The binder covers a largely helical surface of the transcriptional repressor NrdR, where nonpolar side chains lie beside several arginines and lysines. It is a minibinder of 70 residues that meets this surface with two helices.

Target sequence: MNCPYCAHTETRVVDKRESEDESTRRRRECTSCVKRFTTYERVESLDMTVVKRNGAKEPFMREKILMGMKRACEKRPITDAEIEEAVDSVERVLRRRKSTEVKSTDIGDLVLRKLKALDEVAYIRFASVYQSFESAKAFAKEVAALKI

Starting binder: GDEREEDDDDDEEERKEEMIEMYDKKIKKLEKIFKELFKYFKKDGSKKSKIVEEIADNFEDLLAFFMFFF

Here is the predicted structure of the unmutated complex.
Amino acid sequence: MNCPYCAHTETRVVDKRESEDESTRRRRECTSCVKRFTTYERVESLDMTVVKRNGAKEPFMREKILMGMKRACEKRPITDAEIEEAVDSVERVLRRRKSTEVKSTDIGDLVLRKLKALDEVAYIRFASVYQSFESAKAFAKEVAALKI
Amino acid sequence: GDEREEDDDDDEEERKEEMIEMYDKKIKKLEKIFKELFKYFKKDGSKKSKIVEEIADNFEDLLAFFMFFF
Repeated sequence: MNCPYCAHTETRVVDKRESEDESTRRRRECTSCVKRFTTYERVESLDMTVVKRNGAKEPFMREKILMGMKRACEKRPITDAEIEEAVDSVERVLRRRKSTEVKSTDIGDLVLRKLKALDEVAYIRFASVYQSFESAKAFAKEVAALKI
Repeated sequence: GDEREEDDDDDEEERKEEMIEMYDKKIKKLEKIFKELFKYFKKDGSKKSKIVEEIADNFEDLLAFFMFFF
């Protein structure tokens, strides 16, 4: 990395700290002029494309997941902060795959699993529309399995 | 440059009509299922009949979101 004072090409790290936004703060010292400066380093976010069931592609939008979870949690004792953390968890799982394409069904499955951990009513609400239960008997089995 | 795409308005309108028709069909199916669930759990005397009521309370909006946004 070039020194911002003398343009020397070599610097050394003398201190390293993690910040709240997942960036790395590094204190560097130029090996030539001995001046110090601070740099911040963070992972570049990859743009993801969602592939829908019909093959259509659209950009990944965190806001869609957030709105879907908020609707599923309506009138439930779940705070906005808990919903935001759940959305962050889903996004983190998707981004760890390092793929630029994500199936909408993979997103749906992750959301469904996260909702089940948050609130069983919200889980069943989402499942009823997402999984398209074939009969009242199949749906009743899911409701009977709830631990309420 | 002009980056407007004057593309497939007719195809998009046709797709929107198909989505609305599918939405109406799914709504009718879910209403029938919820009615059967209400009878099942109410007859059983289970407190889960109240949960079925809570599940049904918001299903139209959630289905609309799922089909038109998600």

All structures and binding outcomes here are a model's predictions, not measurements. Each step makes swaps in the incumbent, the best binder so far, and is judged against it.

Applied to the starting binder, asparagine 58 to tyrosine with aspartate 61 to arginine is predicted to disfavor binding strongly. On the second helix, Asn58 hydrogen-bonds to target Glu74 and the backbone of Arg71, a residue that Asp61 only grazes. The variant has no reliable pose, but a bulky ring may break those bonds, and the new arginine may repel target Arg71.

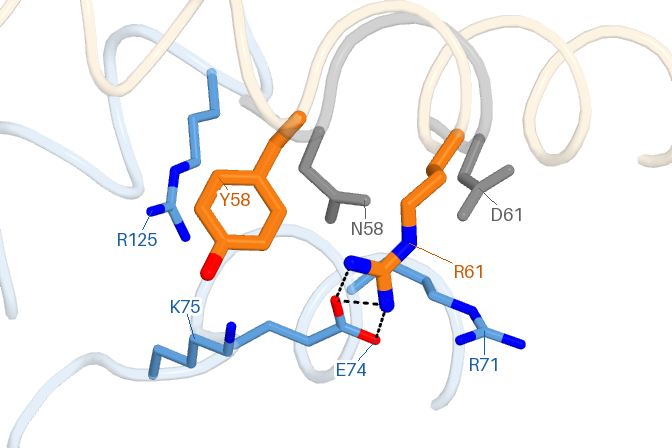
Asparagine 58 to tyrosine and aspartate 61 to arginine near target Arg71 and Glu74, with old side chains gray, new ones orange and target residues blue. These views use one predicted model apiece and draw its polar contacts as dashes; a bond that most other predictions lack is treated as absent in the text.

Leucine 62 to glycine with phenylalanine 70 to threonine is expected to impair binding severely. Leu62 rests against target Arg71, Ala72, Arg125 and Val129, and the terminal Phe70 against target Ile107. Both swaps remove nonpolar surface, and glycine can also loosen a helix, which may be why the model finds no convincing placement.

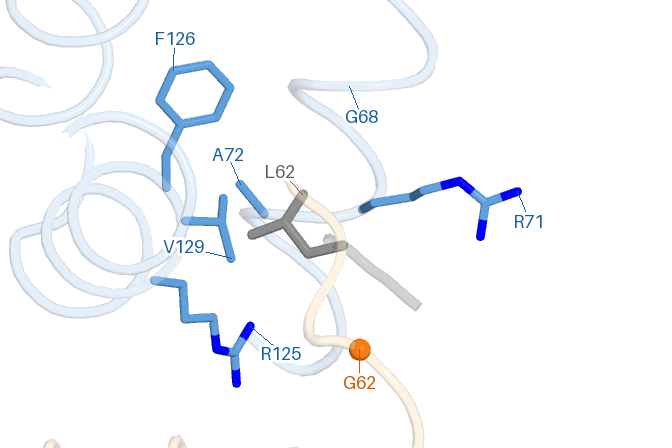
Leucine 62 to glycine, overlaid on the incumbent's pose, near target Arg71, Ala72, Arg125 and Val129.

Binding is next evaluated for leucine 30 to valine with isoleucine 55 to threonine, which hurts it in the prediction. Leu30, on the first helix, only brushes the target, whereas Ile55, on the second, packs against target Ile124 and Arg125. A smaller, polar residue at 55 is the likelier cause, although the new contacts are uncertain.

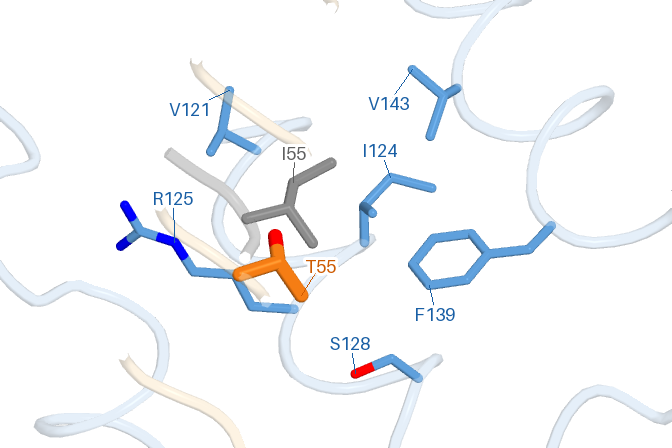
Isoleucine 55 to threonine near target Ile124 and Arg125.

For the variant with leucine 37 to methionine, phenylalanine 41 to tyrosine and isoleucine 55 to glutamate, the interface is expected to bind far worse. Leu37 and Phe41 together cover target Phe139, Ala140 and Val143 from the first helix. No dependable pose emerges. Burying a charge at 55 would plausibly be costly, but any of the swaps could contribute.

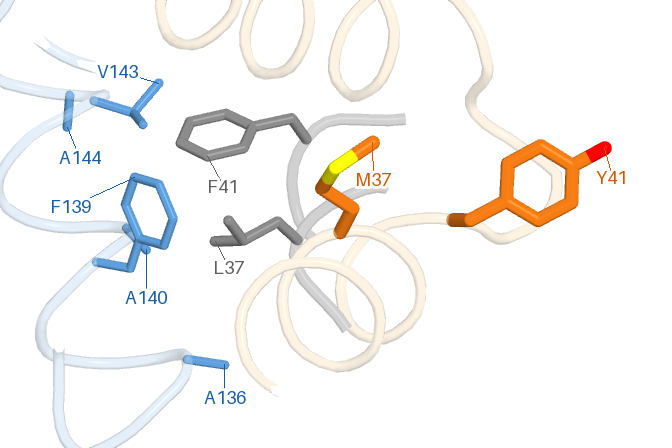
Leucine 37 to methionine and phenylalanine 41 to tyrosine, overlaid on the incumbent's pose, near target Phe139, Ala140 and Val143.

Applied to the incumbent, phenylalanine 34 to tyrosine with lysine 48 to tyrosine is roughly binding-neutral in the model. Tyr34 keeps the contact with target Phe139 and adds a hydrogen bond to Ser128. Lys48 bonds to the target backbone at Val143, Ala144 and Leu146; Tyr48 preserves its packing but bonds only to Ala144. Gain and loss may cancel, and the starting binder stays.

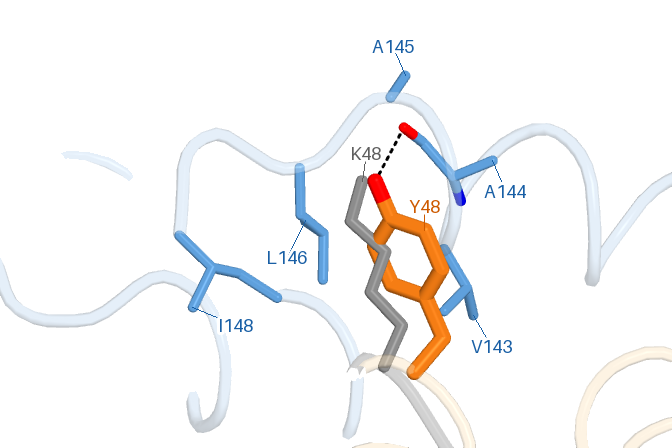
Lysine 48 to tyrosine near target Val143, Ala144 and Leu146.

Glutamate 54 to aspartate with phenylalanine 66 to tyrosine is predicted to improve binding. Both lie on the second helix. The shorter acid trades a salt bridge with target Arg76 for one with Arg125. Tyr66 leaves target Val129 but stays against Tyr130 and gains a hydrogen bond to Arg53. Either new polar contact could outweigh the lost bridge between binder Asp57 and target Lys75. Both swaps enter the incumbent.

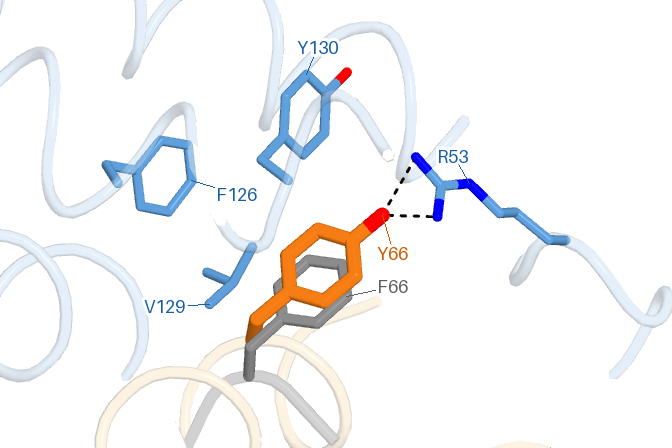
Phenylalanine 66 to tyrosine near target Arg53, Val129 and Tyr130.

When evaluated, isoleucine 51 to alanine with phenylalanine 69 to proline hurts predicted binding badly. Ile51 touches target Val121 and Ile148, and Phe69 lies against target Lys64. The variant cannot be placed with confidence. Alanine is presumably too short to fill the space, while proline removes a ring and may distort the end of the second helix.

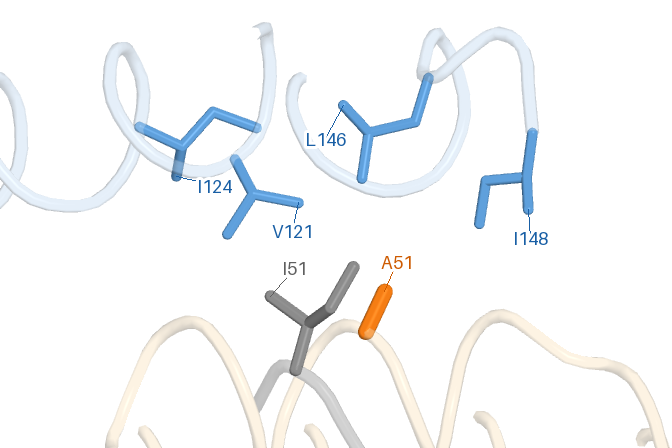
Isoleucine 51 to alanine near target Val121 and Ile148.

With leucine 30 to tryptophan and leucine 62 to valine, the modelled interface binds about as well as before. Trp30 reaches target Ser128, Phe133 and Phe139, where leucine made little contact. Val62 holds target Arg125 and Phe126 but lets go of Arg71 and Val129. A smaller nonpolar residue thus seems tolerable at 62, at least alongside Trp30. Neither swap is kept.

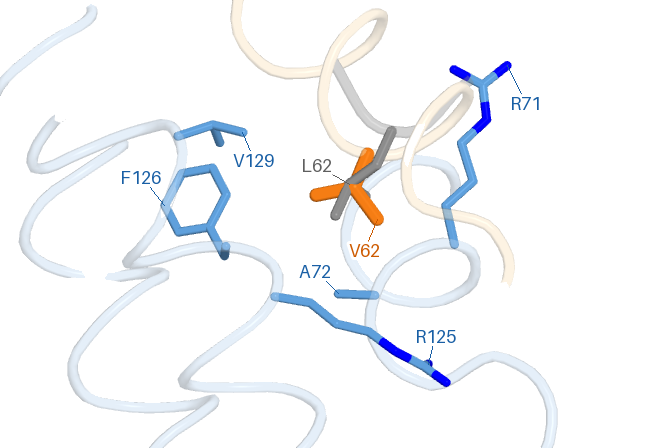
Leucine 62 to valine near target Arg71, Arg125, Phe126 and Val129.

In the incumbent, aspartate 54 to tryptophan with tyrosine 66 to lysine strongly disfavors computed binding. The swaps remove the acid paired with target Arg125 and the ring that meets Tyr130 and Arg53. There is no trustworthy pose to inspect, but losing a negative charge and adding a positive one probably suits these arginines poorly.

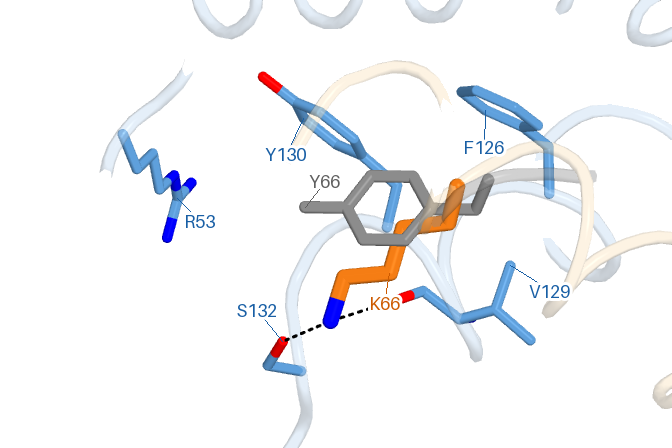
Tyrosine 66 to lysine near target Arg53 and Tyr130.

Valine 52 to aspartate with leucine 62 to glutamate is expected to impair binding greatly, and leaves the pose unresolved. Val52 only skims target Val143, while Leu62 nestles among target Arg71, Arg125, Phe126 and Val129. Nearby arginines need not make a site welcoming to an acid: their hydrocarbon stems can line a nonpolar pocket, as they may here. Asp52 could also weaken the second helix.

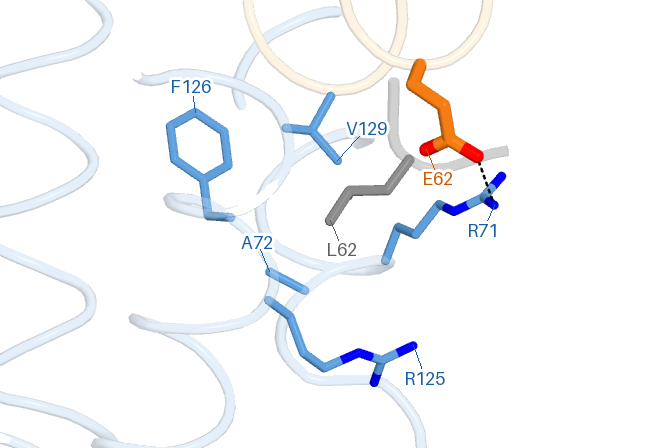
Leucine 62 to glutamate near target Arg71, Arg125, Phe126 and Val129.

Binding is computed for leucine 37 to tryptophan with leucine 63 to methionine, a pair that hurts it severely. Leu37 fits against target Phe139 and Ala140, and Leu63 against target Val129. Tryptophan may be too large for its site, though without a settled pose the methionine cannot be excused.

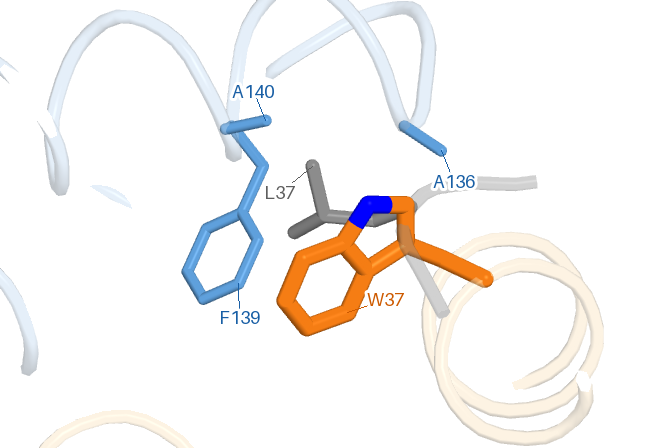
Leucine 37 to tryptophan near target Ala136, Phe139 and Ala140.

For phenylalanine 65 to serine with phenylalanine 70 to leucine, the interface is predicted to bind better. Phe65 makes only glancing contact in the incumbent, whereas Ser65 sits against target Arg71. Leu70 exchanges packing on target Ile107, Gly108 and Phe126 for Tyr130, and its backbone bonds to target Ser104. Meanwhile binder Tyr66 moves from target Arg53 and Tyr130 to Gly68, Arg71 and Ala72. The gain may reflect this wider repacking, and both swaps are carried forward.

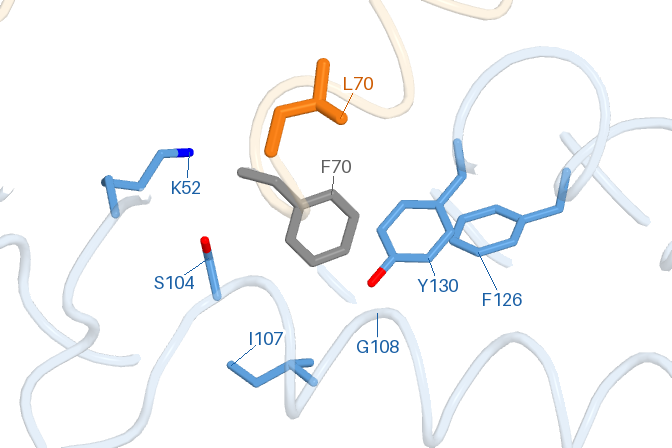
Phenylalanine 70 to leucine near target Ser104, Ile107 and Tyr130.

Applied to this new incumbent, methionine 22 to glutamate, leucine 30 to asparagine and serine 65 to tryptophan together favor predicted binding. Position 22 has no stable target contact before or after, and Asn30 gives up leucine's packing against target Val129. Trp65 replaces the contact with target Arg71 by covering Met67, Gly68 and Phe126 and hydrogen-bonding to the Lys64 backbone. A broad ring bearing a donor seems well suited here, but the pose also shifts, so the credit cannot be assigned. All three swaps stay.

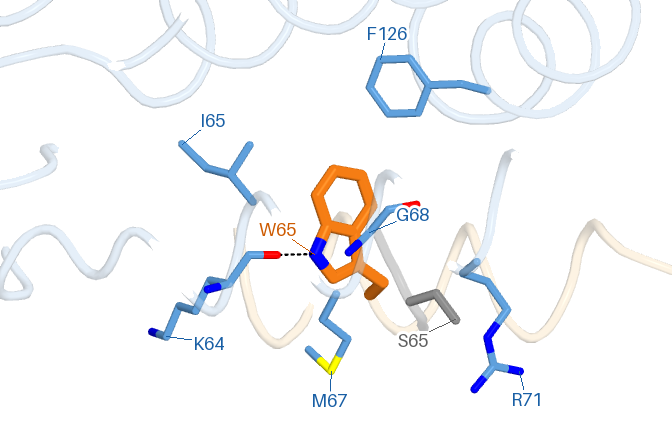
Serine 65 to tryptophan near target Lys64, Met67, Gly68 and Phe126.

Phenylalanine 38 to isoleucine with aspartate 44 to isoleucine makes little difference to predicted binding. Neither first-helix position engages the target consistently in either form, which fits the outcome. The incumbent is unchanged.

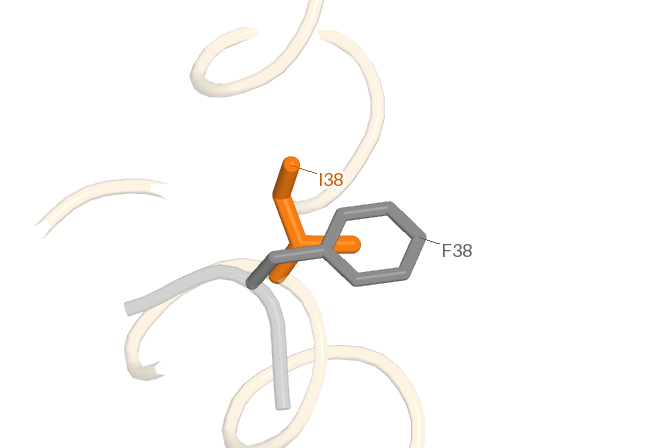
Phenylalanine 38 to isoleucine, with no target residue near enough to draw.

On evaluation, phenylalanine 34 to tyrosine with aspartate 61 to lysine hurts modelled binding greatly. Tyr34 retains the contact with target Phe139. Asp61 by now forms a salt bridge with target Arg71; Lys61 pairs with target Glu74 instead and bonds to Arg71 through its own backbone. Since Tyr34 is tolerated in an earlier variant, the charge reversal is the stronger suspect, despite its new bridge.

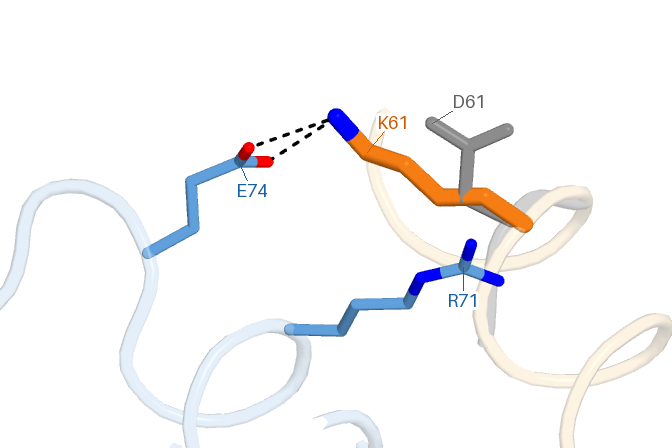
Aspartate 61 to lysine near target Arg71 and Glu74.

For the variant with lysine 26 to alanine, lysine 48 to arginine and aspartate 54 to threonine, the interface is expected to bind worse. Ala26 loses only a faint contact with target Ser132. Arg48 preserves lysine's bonds to the target backbone and adds packing. Thr54, however, cannot form the salt bridge with target Arg125, the most plausible source of the loss. The swaps are dropped.

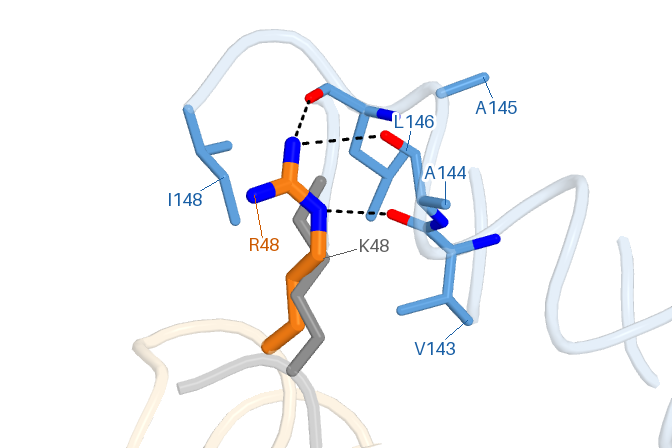
Lysine 48 to arginine near target Val143, Ala144, Leu146 and Ile148.

The best design overall carries Glu22, Asn30, Asp54, Trp65, Tyr66 and Leu70. It is predicted to bind far better than the starting binder, with a confidently modelled interface.

Final binder: GDEREEDDDDDEEERKEEMIEEYDKKIKKNEKIFKELFKYFKKDGSKKSKIVEDIADNFEDLLAWYMFFL

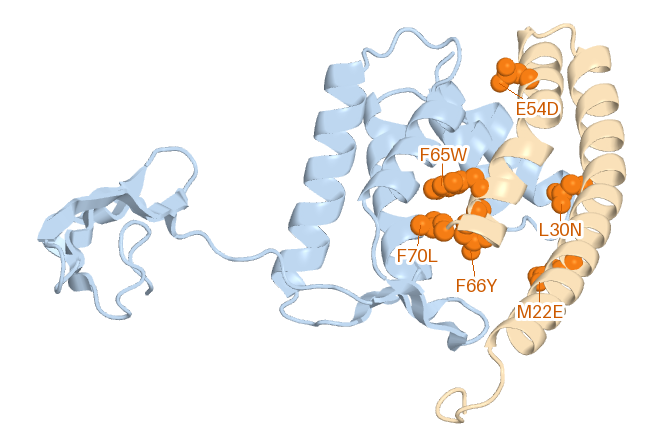
The final complex, with the target pale blue, the binder pale orange and side chains that differ from the start as orange spheres.

The predictions favor a binder with a continuous nonpolar face. On the first helix, Phe34, Leu37 and Phe41 cover the target around Phe139, Ala140 and Val143. On the second, Ile51 meets target Leu146 and Ile148, Ile55 meets target Ile124 and Phe139, and Leu62 and Leu63 converge on target Val129. Toward the binder's end, the favored combination sets Trp65 against target Met67 and Phe126, Tyr66 against target Tyr130, Phe69 against target Met67 and Leu70 against target Ile107.

Around that face, the predictions favor acids at 54 and 61, paired with target Arg125 and Arg71, and a hydrogen-bond donor at 48 for the target backbone. Because the swaps come in groups, the things to avoid are inferences: polar residues at 55, glycine or an acid at 62, alanine at 51, great bulk at 37 or 58, proline at 69, and positive charge at 61 or 66.